Scientist: The target is a bacterial four helix bundle protein: MSTFNDYRNLEVWQRAMGIAKEIYCLTKSFPPSELYGLTSQMRRATVSIPANIAEGWGRRYTAEFIRFLRQANGSRTELETHLLLSAKIGLSKQERIQPLLTELHILGKRLLRLERTLKQKKNS

The starting binder is a nanobody: EVQLVESGGGQVETGGSLRLSCQASGSISSITSIAWFRQRPGKEREFVATISLSVPMITYGSSVKGRFTISRDNAKSTVYLQMNSLKPEDTAVYYCYAALPKGESWGQGTQVTVSS

The two are predicted to dock like this:
């Protein structure tokens, strides 16, 4: 059993951190003209995902944790949109972003599953 | 430049296994990730699996998760795709793909045929 309250053992947090690292690697290749465009927006969105998971985990009440997980999922779909847009406008290749899109999809399913588990506990 | 050579393709019966290899040569220190894509007859190229060389991340396409495993040799020049529980729908040409900072490289492809 993991330590009693370490959010870093959450699968959703670990996946979000991996995605964030890959987004930083991807956006290093973007031209300087995007520094305050998609580079900035994608990095902000990807950092927000694990940050919201961690903050929600640290809250006292389960309802707060669920609310922050939903905020994390909002940032996930925002990042997905930025990835798709980056390919449409030629900043990224589809083959380069496809693994990230797949991982974002997996993360979304895991966030929903965690929310369902938390709702069951709340009813006790 | 980076060259990729696939091997390990062939014919196998349903339920069987194959191991594909992708050997990279040339300027391999520039590779950020290695992936497998496949093209089934009459279909568009489909993502199969990837292993990042820059972060500890492995990702699988939904159609192969749980059946296929991507791994790499400690010598850092070869990536493997272990394909288990093969089905006729896995019949395709399998391509190795390398992501580079400014570009990409593709292998020539290896045929995998899964018979009923």
């Amino acid at each position: 059993m993991s330590t009693f309250n370490d959010y870093r053992n959450l699968e959703v947090w670990q996946r979000a951190m991996g995605i964030a690292k890959e987004i930083y690697c991807l956006t290093k290749s973007f031209p300087p003209s995007e520094l305050y465009g998609l580079t900035s927006q994608m990095r902000r969105a990807t950092v927000s995902i694990p940050a919201n998971i961690a903050e929600g985990w640290g809250r006292r009440y389960t309802a707060e944790f669920i609310r922050f997980l939903r905020q994390a999922n909002g940032s996930r779909t925002e990042l997905e949109t930025h990835l798709l847009l980056s390919a449409k406008i030629g900043l990224s290749k589809q083959e380069r972003i496809q693994p990230l899109l797949t991982e974002l999809h997996i993360l979304g399913k895991r966030l929903l599953r965690l929310e369902r588990t938390l709702k069951q506990k709340k009813n006790s | 430049e980076v060259q990729l050579v696939e091997s390990g393709g062939g014919q196998v019966e349903t339920g069987g296994s194959l191991r594909l290899s992708c050997q990279a040569s040339g300027s391999i220190s520039s590779i950020t990730s290695i992936a497998w894509f496949r093209q089934r007859p009459g279909k568009e190229r489909e993502f199969v699996a990837t292993i990042s060389l820059s972060v500890p991340m492995i990702t699988y396409g939904s159609s192969v998760k749980g059946r296929f495993t991507i791994s790499r040799d400690n010598a850092k020049s070869t990536v493997y795709l272990q394909m288990n529980s093969l089905k006729p729908e896995d019949t395709a040409v399998y391509y190795c793909y390398a992501a580079l900072p400014k570009g990409e490289s593709w292998g020539q492809g290896t045929q995998v045929t899964v018979s009923s």

How does it sit?

Colleague: The prediction finds no reliable placement for it. All structures and binding changes here are computed by a model that rates predicted interfaces, and none is measured. Residues are numbered sequentially along each chain, without an antibody scheme.

Scientist: The first round is T59S, in the binder's CDR2. What happens?

Colleague: It is predicted to be tolerated. Serine keeps the hydroxyl and drops a methyl, but neither version settles on the target, so there are no contacts to compare. T59 stays.

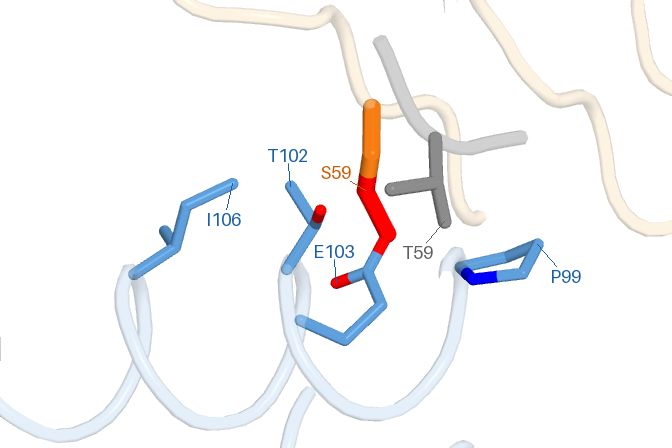
T59S near target P99, T102, E103 and I106, with the old side chain gray, the new one orange and target residues blue. Here and below, any dashes link polar atoms that lie close in one sampled model; the text counts only contacts that most of the models share.

Scientist: What about E104D, in CDR3?

Colleague: A predicted gain, and it becomes the working design. The binder now has a plausible pose, with D104 grazing target R96. An acid suits a basic neighbor, but so faint a contact hardly explains why the shorter one does better.

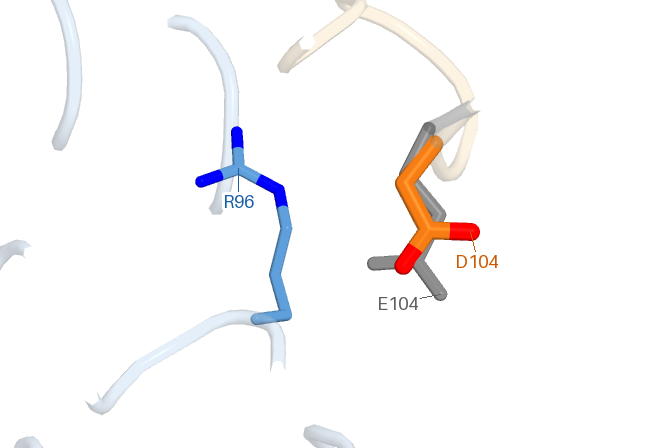
E104D beside target R96, with the old binder superimposed on the new pose.

Scientist: And P56Y+T59W, both in CDR2?

Colleague: The pair is predicted to be severely damaging, so we drop it. Binder P56 only brushes target Q14, while T59 hydrogen bonds to target R15 and E103 and rests against E103. With both aromatics, the pose becomes uncertain. Added bulk or lost hydrogen bonds could be responsible, and neither mutation can be blamed separately.

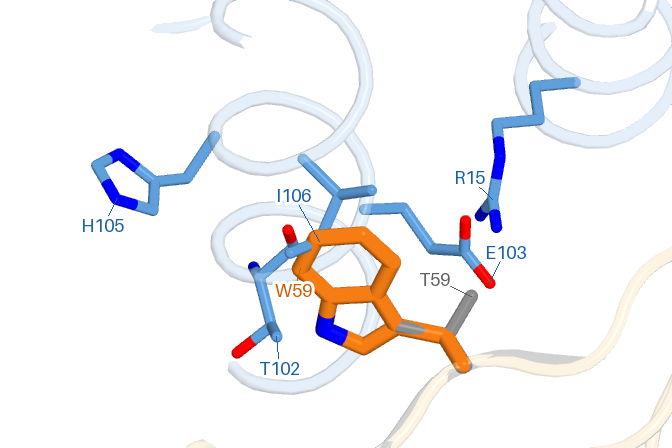
T59W among target R15, T102, E103, H105 and I106, with the variant overlaid on the earlier pose.

Scientist: How does T32D fare, in CDR1?

Colleague: It is inferior by the score, and we keep threonine. T32 lies against target K21 and C25, whereas the aspartate version has no dependable placement. Despite the nearby lysine, this spot may prefer a neutral side chain.

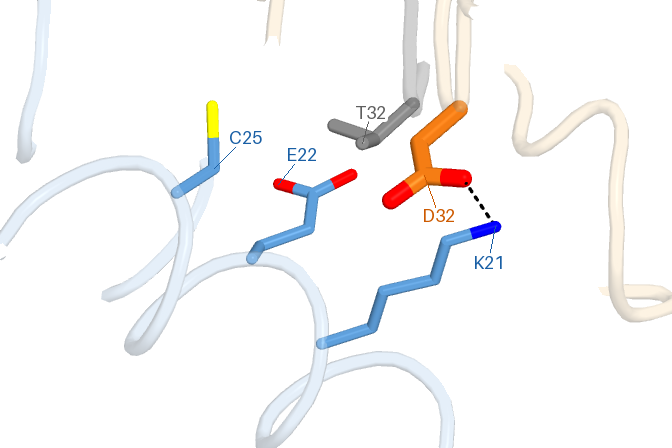
T32D with target K21, E22 and C25.

Scientist: Suppose we reverse a charge with D104K?

Colleague: That gives a large predicted loss. The light touch on target R96 goes, along with any clear pose. Lysine is probably repelled by target R96 and K93, so D104 remains.

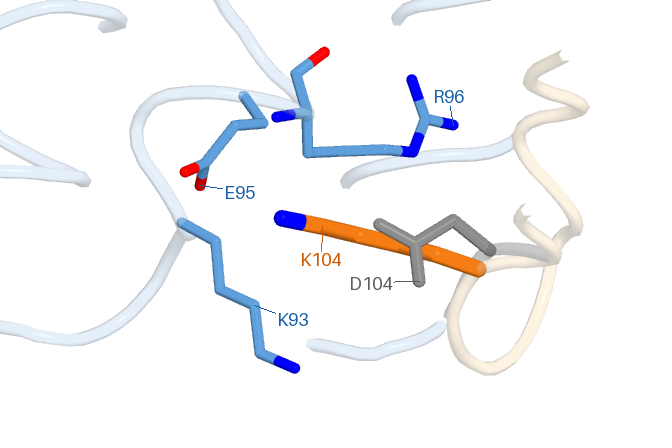
D104K near target K93, E95 and R96, with the variant overlaid on the earlier pose.

Scientist: What does P101D do in CDR3?

Colleague: The score is essentially unchanged. Proline skims target C25, K28 and S29, and aspartate skims C25 and K28 without forming a salt bridge. The position looks peripheral, and the working design keeps proline.

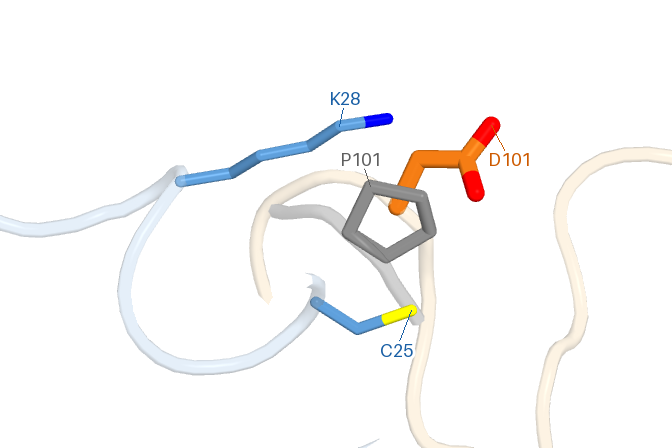
P101D beside target C25 and K28.

Scientist: Next is S54V+V55S, in CDR2.

Colleague: This is predicted to be advantageous, and both carry forward. Before, binder S54 leans on target K21 and V55 on G18. Now V54 packs against C25 and makes a backbone hydrogen bond with K21, while S55 lies against K21 and hydrogen bonds to E22. Binder S52 also bonds to E22, and binder M57 moves from target R15 to E22. The swap seems to match valine with a nonpolar patch and hydroxyls with an acid, though the credit belongs to the pair.

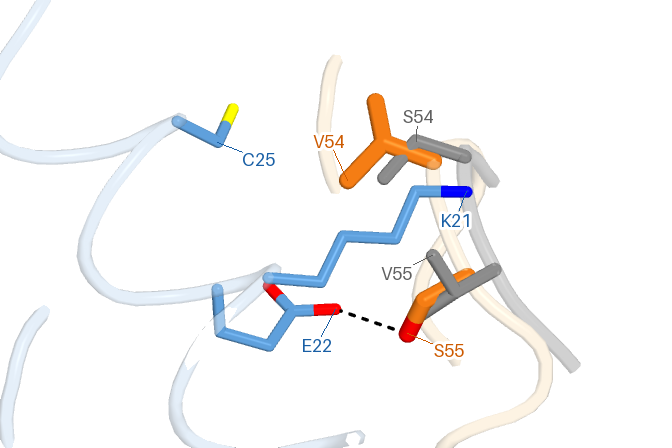
S54V+V55S with target K21, E22 and C25, the old binder superimposed on the new pose.

Scientist: And T59V?

Colleague: It is superior by the score and joins the working design. Threonine touches target T102 and hydrogen bonds to E103. Valine, similar in shape, gives up that bond and packs against both, and binder A99 gains contact with target R96. Nonpolar packing apparently matters more here than the hydroxyl.

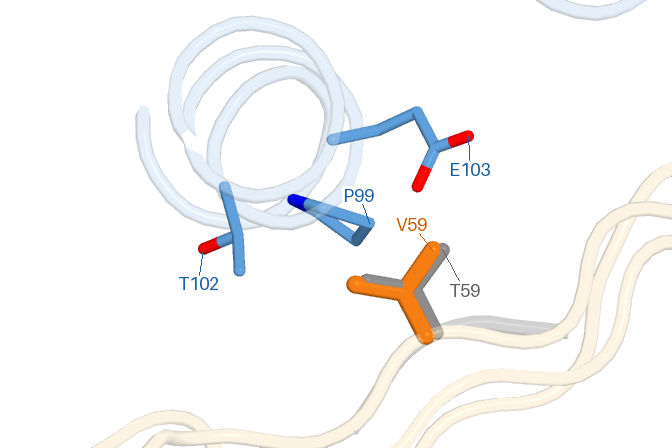
T59V with target P99, T102 and E103.

Scientist: What comes of S55K+A99Y, spanning CDR2 and CDR3?

Colleague: A steep predicted loss, so neither is kept. Binder S55 sits at target K21 and E22, and A99 against R96, but the variant cannot be placed with confidence. Both replacements are much larger and may crowd the interface, though this round cannot separate their effects.

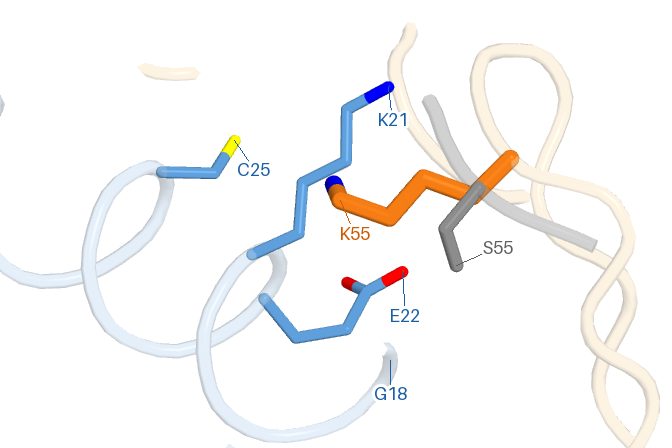
S55K near target G18, K21, E22 and C25, with the variant overlaid on the earlier pose.

Scientist: How about P101D on the current working design?

Colleague: Here it is a predicted gain, and we adopt it. Both proline and aspartate merely graze target S29, so the contacts offer no explanation. The same mutation can evidently rate differently once other positions change.

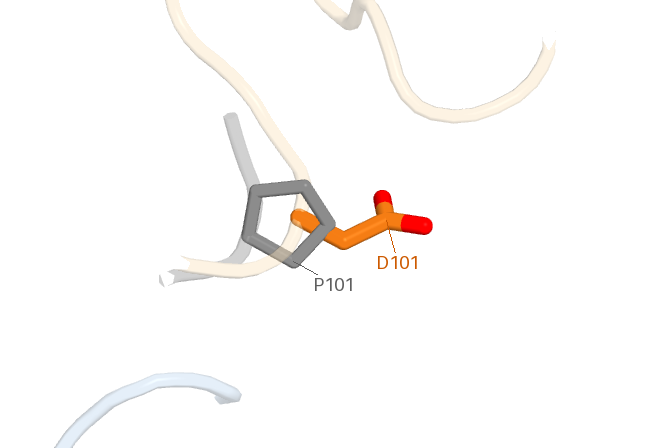
P101D, with no target residue close enough to be drawn.

Scientist: And S55Q?

Colleague: It is predicted to be strongly damaging. Serine's fit against target K21 and its hydrogen bond to E22 give way to an unresolved pose. Glutamine can hydrogen bond too, so its length is the likelier problem. Serine stays.

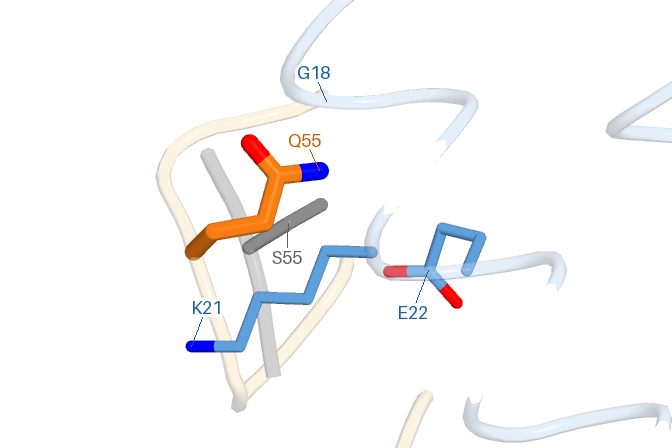
S55Q with target G18, K21 and E22.

Scientist: What happens with V54H+S55Y?

Colleague: The pair is far inferior by the score and is set aside. Position 54 shifts from target C25 to K21. Y55 leaves K21 and E22 to lie along Q14, M17 and G18, hydrogen bonding to the Q14 backbone. Elsewhere, binder M57 loses target L100, Y97 loses E95 and D104 loses K93. The rings appear to win local contacts by displacing the wider interface.

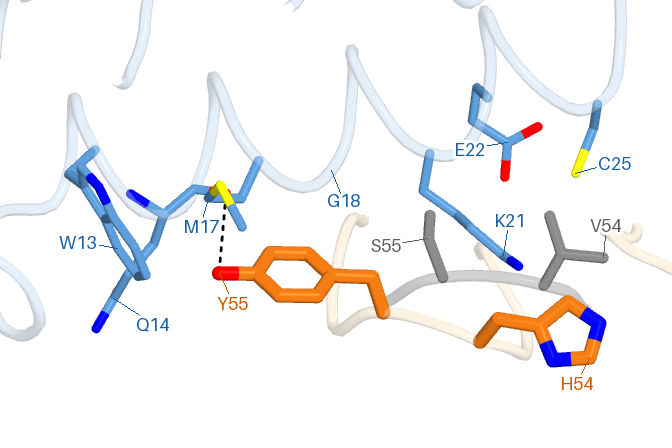
V54H+S55Y with target W13, Q14, M17, G18, K21, E22 and C25.

Scientist: And V59P+A99V?

Colleague: It is predicted to be tolerated, with no clear gain, so the working design stands. Position 59 keeps target T102 and trades E103 for P99, while binder V99 meets R96 as alanine does. Binder S55 adds packing with target G18 and E22, but binder K65 comes near the similarly charged target K109. These changes may roughly cancel.

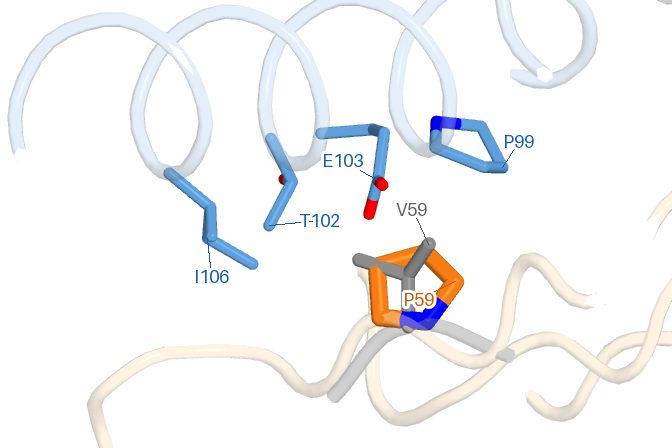
V59P with target P99, T102, E103 and I106.

Scientist: What if we apply V59T?

Colleague: That is a predicted loss. Valine packs with target T102 and E103, while threonine retains only T102. This supports a preference for a compact nonpolar side chain, and valine stays.

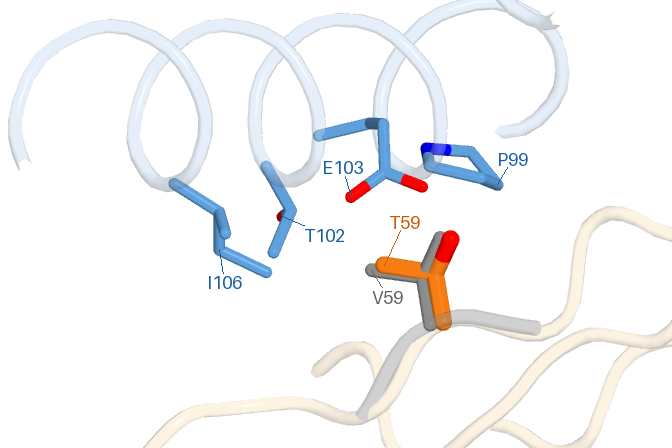
V59T with target P99, T102, E103 and I106.

Scientist: How does M57D do, in CDR2?

Colleague: It is predicted to be very damaging and is discarded. Methionine nestles among target E22, L100 and E103, while aspartate leaves the binder without a credible pose. It likely sacrifices hydrophobic contact with the leucine and puts a negative charge between acids.

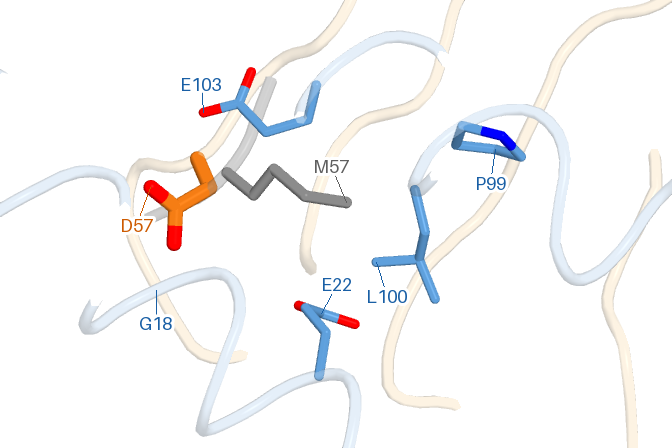
M57D near target G18, E22, P99, L100 and E103, with the variant overlaid on the earlier pose.

Scientist: And S55D?

Colleague: Another large predicted loss, so serine is retained. The contacts with target K21 and E22 vanish as the placement turns unreliable. Aspartate probably repels E22, to which serine can donate a hydrogen bond.

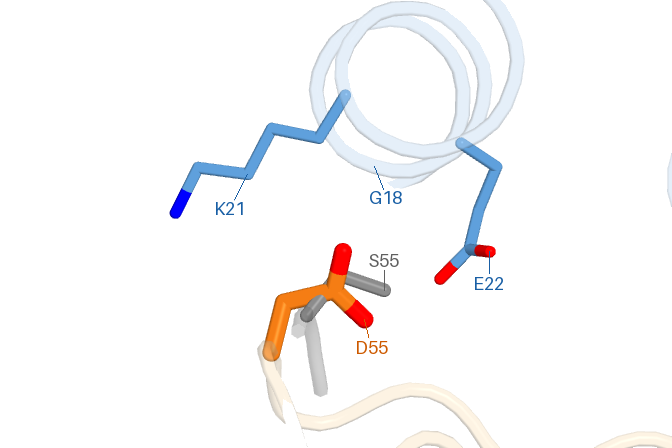
S55D with target G18, K21 and E22.

Scientist: Which design is best overall?

Colleague: The one carrying S54V+V55S+T59V+P101D+E104D, which is far superior to the start by the score and has a confidently predicted interface: EVQLVESGGGQVETGGSLRLSCQASGSISSITSIAWFRQRPGKEREFVATISLVSPMIVYGSSVKGRFTISRDNAKSTVYLQMNSLKPEDTAVYYCYAALDKGDSWGQGTQVTVSS

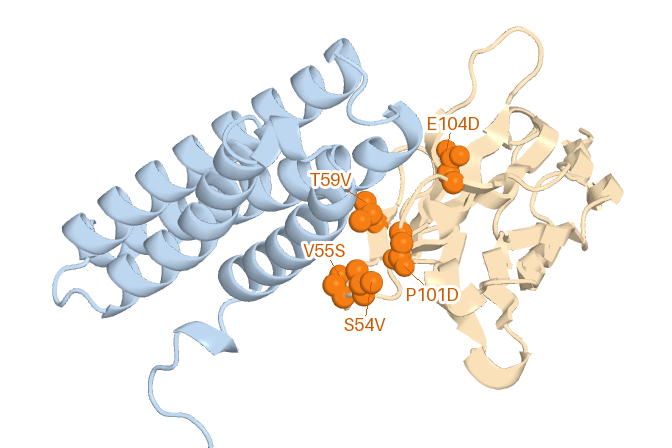
The final complex, with the target pale blue, the binder pale orange and side chains that differ from the start as orange spheres.

Scientist: So what does this target want from a binder?

Colleague: The predictions favor a close-fitting CDR2. They call for small hydroxyls at binder 52 and 55 facing target E22, valine at 54 beside T32 on target C25, a flexible hydrophobic residue at 57 reaching target L100, and a compact nonpolar one at 59 against target T102 and E103.

In CDR3 they favor aspartate at 104, which ends up in a salt bridge with target K93, and at 101, for unclear reasons. Binder A99 meets target R96. Binder F37, Y97 and W106 pack on target E95, F47 covers Q98, P99 and T102, and T50 touches P99, though no round tests those binder positions. Nor does any test binder K65, which sits near the like charge of target R110.

The predictions argue against long or charged side chains at 55, aspartate at 32 or 57, and lysine at 104. Every pair that introduces an aromatic ring also fares much worse.